Scientist: The target is phosphoribosyl-ATP pyrophosphatase from Chloroflexota: MRDILDELGEVIETRKRCPTPGSYTARLLANGDEILKKVGEEAVEVILAGKGQSDQRVIEEAADLLYHLLVLLAYRGLSLDDVRAELARRRH

The starting nanobody, numbered sequentially like the target, is: EVQLLESGGGEVQPGGSLRLSCAASGFTISSYMMSWYRQAPGKQREWVSEISKSGGISYAESVKGRFTISRDNAKNTLYLQMSSLRAEDTAVYYCAKPAGPYGLGDEYHWGQGTLVTVKP

Colleague: All structures and effects on binding here are computed predictions, with nothing measured.

Scientist: The first candidate gives the binder lysine in place of Ser54, isoleucine in place of Ser58 and histidine in place of Leu104. How does it fare?

Colleague: It ranks worse than the start, which remains the incumbent. Neither design docks convincingly, so contacts cannot explain these CDR2 and CDR3 mutations.

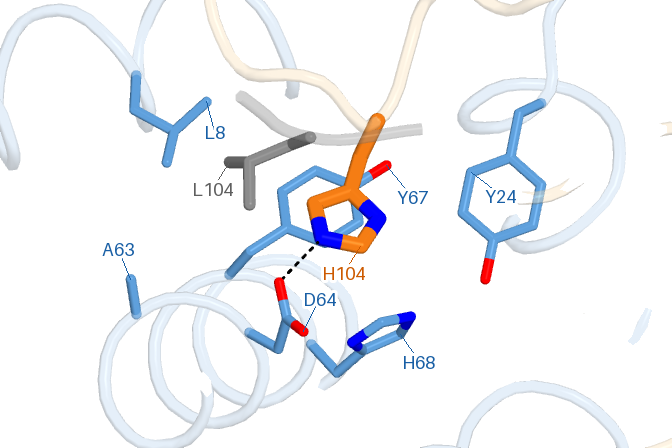
Histidine in place of Leu104, with the old side chain gray, the new orange, and target residues including Leu8 and Tyr67 blue. Throughout, dashed lines are the polar contacts of just the one model drawn; only those that persist from model to model count as bonds in the text.

Scientist: What about serine in place of Gly56 and isoleucine in place of Leu104?

Colleague: Predicted binding is about the same, so neither is kept. There is now a pose to read, though: Ser56 grazes the target's Lys37 and Glu41, while Ile104 rests against its Leu8 and Tyr67.

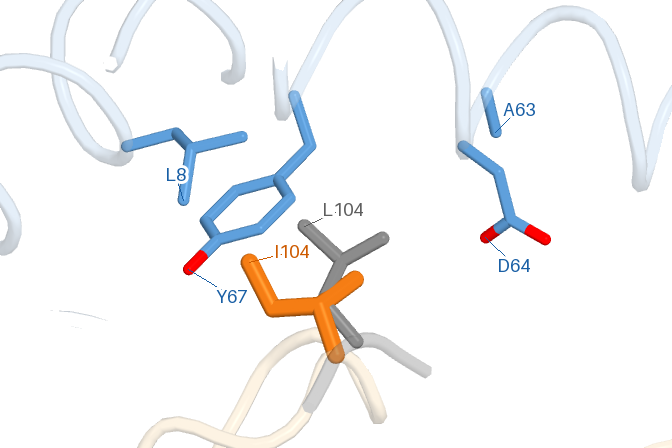
Isoleucine in place of Leu104, with target Leu8 and Tyr67.

Scientist: And aspartate in place of Ser31, tyrosine in place of Met33 and valine in place of Asp106?

Colleague: That is a poorer predicted binder than the start. These CDR1 and CDR3 mutations yield no reliable pose, leaving the cause unclear.

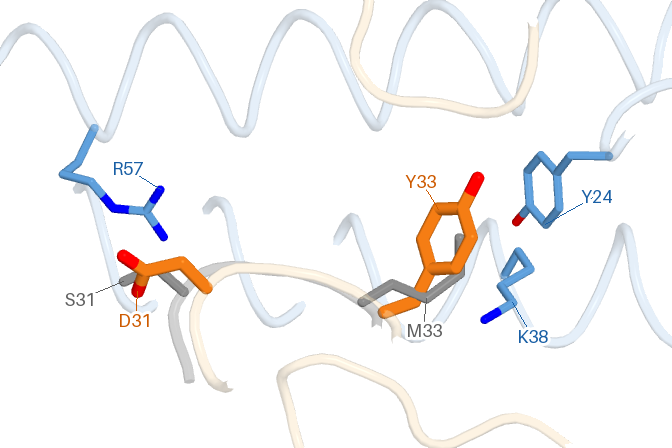
Tyrosine in place of Met33 and aspartate in place of Ser31, with target Tyr24, Lys38 and Arg57.

Scientist: Arginine in place of Ser54, with isoleucine in place of Tyr102?

Colleague: This candidate ranks better and becomes the incumbent. Unlike the start, it has a defined pose. In CDR2, Arg54 lies against the target's helical Glu45 and Leu48, forming a salt bridge with the glutamate. In CDR3, Ile102 meets target Tyr24 and Tyr67. Charge pairing and hydrophobic packing could both help, but their shares cannot be separated.

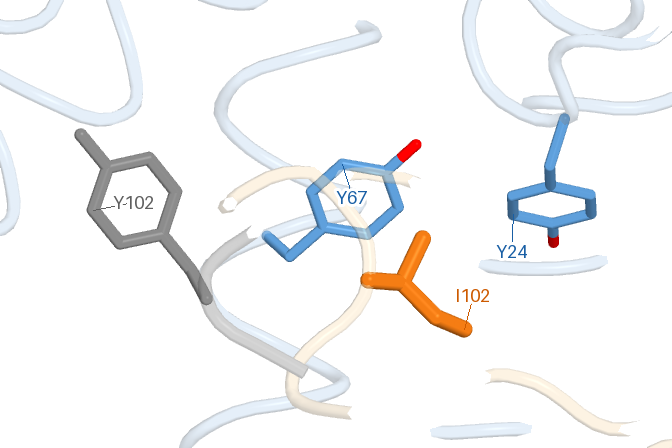
Isoleucine in place of Tyr102, with target Tyr24 and Tyr67 and the old binder overlaid on the new pose.

Scientist: From there, tryptophan in place of Arg54, aspartate in place of Ser58 and tyrosine in place of Gly103?

Colleague: Together they are predicted to weaken binding, and the pose becomes uncertain. Tryptophan cannot keep the salt bridge to target Glu45. The other mutations may disturb Ser58's hydrogen bond to target Lys37, or crowd the spot where Gly103 brushes target Leu8, Val11 and Thr25.

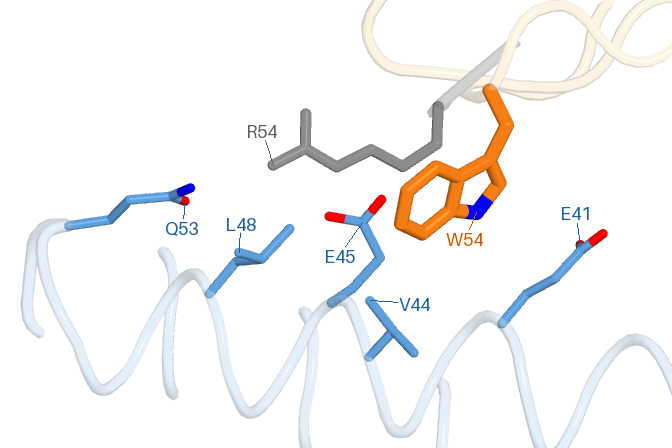
Tryptophan in place of Arg54, with target Glu45 and Leu48.

Scientist: How about histidine in place of Lys53 and phenylalanine in place of Leu104?

Colleague: It is inferior by the score, with no dependable pose. The incumbent's Lys53 forms salt bridges with target Glu42, Glu61 and Asp64, which a mostly neutral histidine would struggle to replace. Phenylalanine may also be too bulky where Leu104 meets target Ile4 and Leu8.

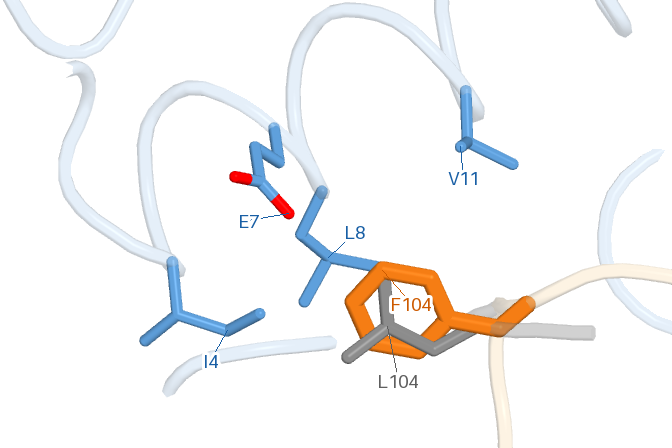
Phenylalanine in place of Leu104, with target Ile4 and Leu8.

Scientist: Arginine in place of Pro101 and proline in place of Gly103?

Colleague: The ranking hardly moves, so the incumbent stays. Pro101 has no stable partner, whereas Arg101 forms salt bridges with target Glu61 and Asp64, and Pro103 leans on target Tyr67. However, Arg101 approaches the target's positive Arg57, Ile102 leaves target Tyr24, and Leu104 leaves target Ile4. Gains and losses may cancel.

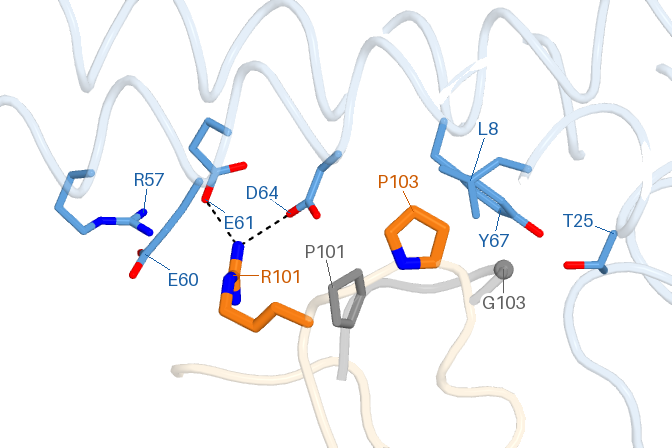
Arginine in place of Pro101 and proline in place of Gly103, with target Arg57, Glu61, Asp64 and Tyr67.

Scientist: What if arginine in place of Pro101 comes with aspartate in place of Ser31?

Colleague: Predicted binding is essentially unchanged, and neither is adopted. Neither position engages the target steadily, before or after, so the arginine's reach seems to depend on its neighbours. The binder's framework Tyr37 also loses its hydrogen bond to the backbone of target Gly22.

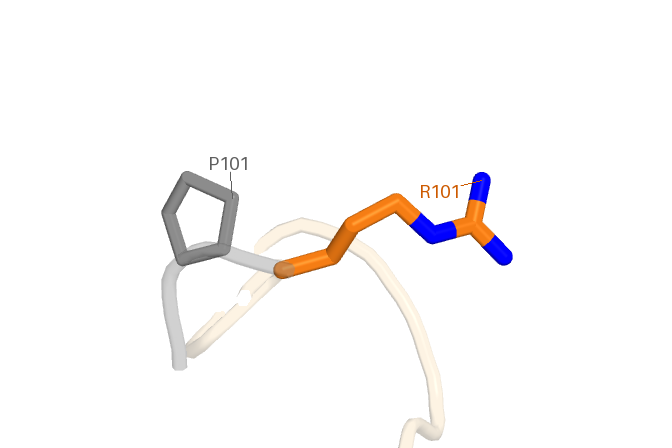
Arginine in place of Pro101, with no target residue near enough to draw.

Scientist: Aspartate in place of Met33, plus histidine in place of Lys53?

Colleague: This ranks far worse and has no trustworthy pose. Besides giving up the lysine's salt bridges, it puts a charge where Met33 lies against target Tyr24, probably a poor exchange beside an aromatic ring.

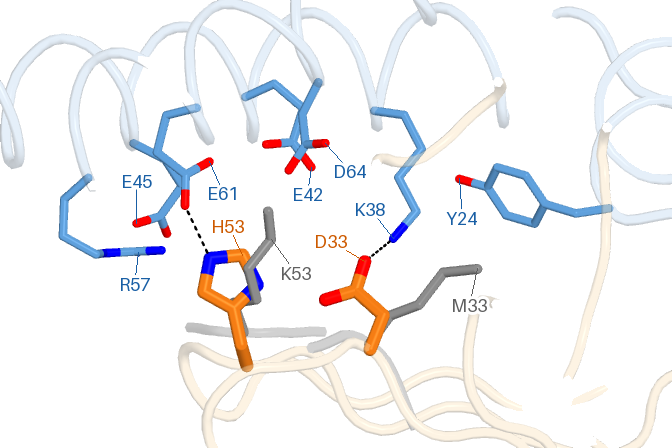
Histidine in place of Lys53 and aspartate in place of Met33, with target Tyr24, Glu42, Glu61 and Asp64.

Scientist: And serine in place of Arg54, with valine in place of Ala99?

Colleague: It is predicted to bind more weakly, and no longer docks clearly. Ala99 has no lasting target contact, so the likelier cause is losing Arg54's hold on target Glu45 and Leu48.

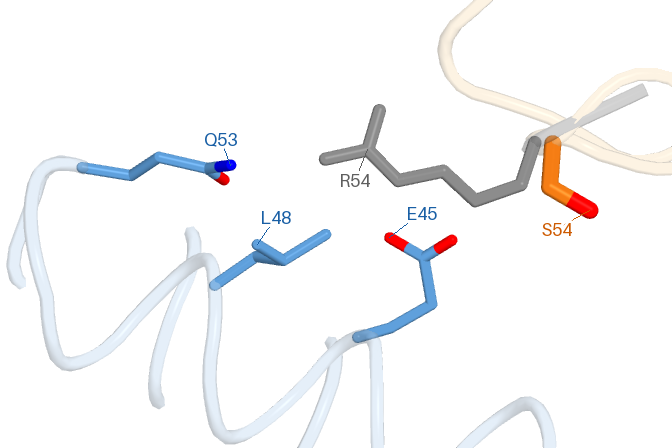
Serine in place of Arg54, with target Glu45, Leu48 and Gln53.

Scientist: What about arginine in place of Pro101, proline in place of Gly103 and isoleucine in place of Leu104?

Colleague: That candidate is predicted to bind more tightly, and all three carry forward. Arg101 forms salt bridges with target Glu60, Glu61 and Asp64. Pro103 settles against target Tyr24, and Ile104 touches target Leu8 and Tyr67, where leucine touches Ile4 and Leu8. CDR2 also gains hydrogen bonds to target Lys37 and Glu34.

Only Ile104 distinguishes this from the earlier arginine and proline pair, so it makes the difference here. Since it brings no gain alongside Ser56 in the starting design, its shape probably suits this remodelled loop in particular.

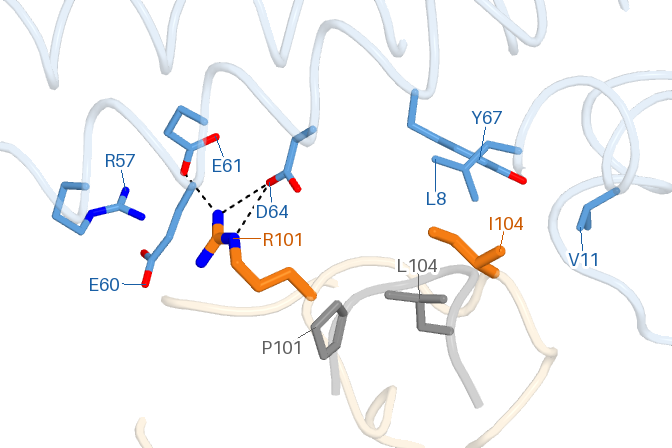
Isoleucine in place of Leu104 and arginine in place of Pro101, with target Leu8, Glu60, Glu61, Asp64 and Tyr67 and the old binder overlaid on the new pose.

Scientist: Tryptophan in place of Arg54, and tyrosine in place of both Gly56 and Arg101?

Colleague: It is a far poorer predicted binder, without a credible pose. Both arginines' salt bridges go, and aromatic rings presumably cannot satisfy that acidic surface. Tyr56 may also crowd target Lys37 and Glu41, which glycine only skims.

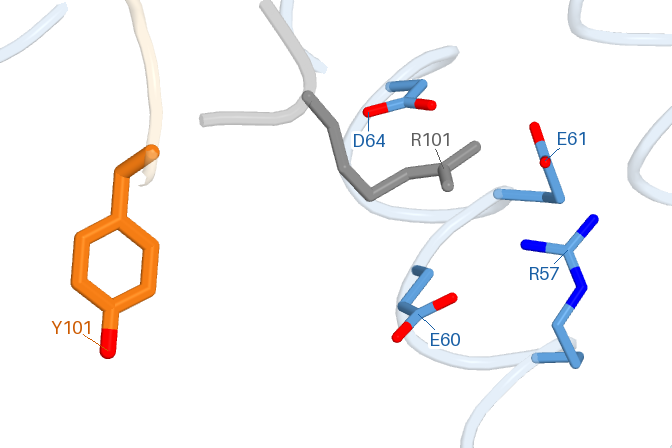
Tyrosine in place of Arg101, overlaid on the earlier pose, with target Arg57, Glu60, Glu61 and Asp64.

Scientist: Tyrosine in place of Ile57, methionine in place of Pro103 and valine in place of Ile104?

Colleague: The combination ranks worse. Position 57 loses its backbone hydrogen bond to target Lys37, Met103 abandons target Tyr24, and the shorter Val104 keeps target Leu8 but misses Tyr67. Ser58's hydrogen bonds and Arg101's bridge to target Asp64 also disappear. New hydrogen bonds from Asp106 to target Thr25 apparently fail to compensate.

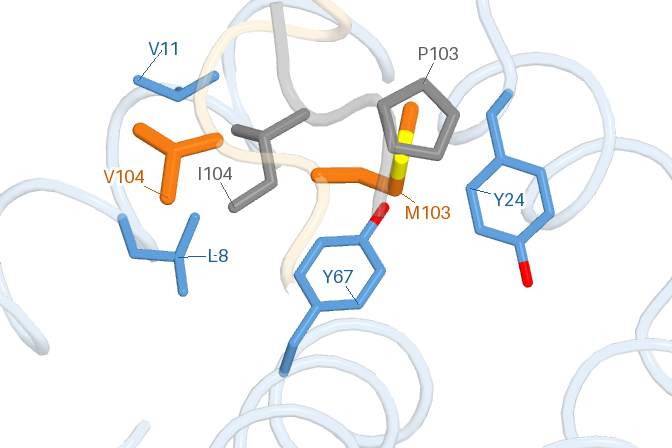
Valine in place of Ile104 and methionine in place of Pro103, with target Leu8, Tyr24 and Tyr67.

Scientist: Aspartate in place of Ser31, serine in place of Gly56 and asparagine in place of Gly105?

Colleague: This is superior by the score and takes over as incumbent. Ser56 turns a glancing contact into a hydrogen bond with target Glu41. Asp31 now just reaches target Arg57, while Asn105, like glycine, only brushes target Arg15. The serine's hydroxyl is a plausible contributor, though no candidate isolates it.

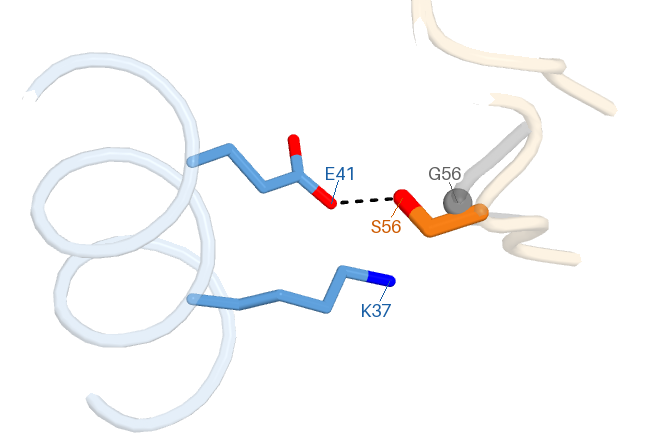
Serine in place of Gly56, with target Lys37 and Glu41.

Scientist: Phenylalanine in place of Ile29 and valine in place of Ala99?

Colleague: They are predicted to strengthen binding, and both stay. Neither position holds the target before or after, so any effect is probably indirect, perhaps through loop shape. The binder's Lys53 trades its salt bridge with target Asp64 for one with Glu45, while nearing target Arg57.

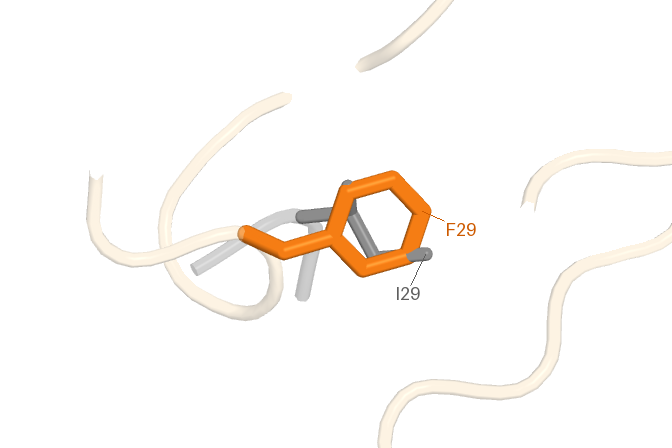
Phenylalanine in place of Ile29, with no target residue near enough to draw.

Scientist: Glycine in place of Ser52, methionine in place of Ile102 and threonine in place of Asp106?

Colleague: That candidate is predicted to bind far more weakly. Ile102 nestles among target Tyr24, Asp64, Tyr67 and His68, whereas methionine keeps only Tyr67. Threonine loses Asp106's salt bridge to target Arg15 and its hydrogen bonds to target Ser23 and the Tyr24 backbone. Gly52 drops light contacts with target Lys38 and Glu41, and the binder's Asp31 and Lys53 lose bridges to target Arg57 and Glu45 respectively. The blame may be shared.

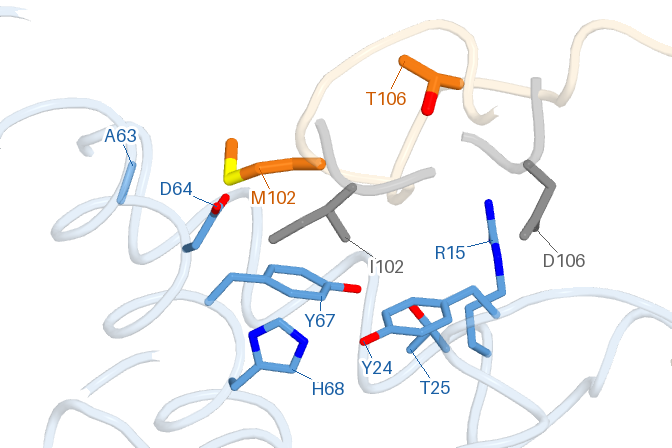
Methionine in place of Ile102 and threonine in place of Asp106, with target Arg15, Tyr24, Asp64, Tyr67 and His68.

Scientist: Which design is best overall?

Colleague: The incumbent carrying Phe29, Asp31, Arg54, Ser56, Val99, Arg101, Ile102, Pro103, Ile104 and Asn105. It ranks far better than the start, with moderate confidence in its predicted interface: EVQLLESGGGEVQPGGSLRLSCAASGFTFSDYMMSWYRQAPGKQREWVSEISKRGSISYAESVKGRFTISRDNAKNTLYLQMSSLRAEDTAVYYCAKPVGRIPINDEYHWGQGTLVTVKP

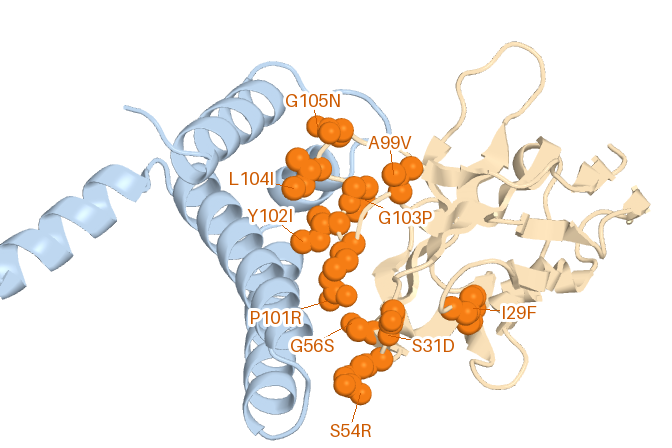
The whole final complex, with the target pale blue, the binder pale orange and side chains that differ from the start as orange spheres.

Scientist: So what does this target want from a binder?

Colleague: The predictions favor positive side chains at binder positions 53, 54 and 101, facing the target's helical Glu45, Glu60, Glu61 and Asp64. They also favor compact hydrophobic residues in CDR3, with Ile102, Pro103 and Ile104 covering target Leu8, Tyr24 and Tyr67, helped by Met33 from CDR1.

Polar contacts complete the interface. The small hydroxyls of Ser56 and Ser58 suit target Glu41, Glu34 and Lys37, while Asp31, Glu50 and Asp106 pair with target Arg57, Arg27 and Arg15 respectively.

The predictions argue against replacing the positive residues with neutral or aromatic ones, charging position 33, putting methionine at 102 or 103, resizing 104 or removing the acid at 106. Because the mutations come in groups, each of those warnings is an inference.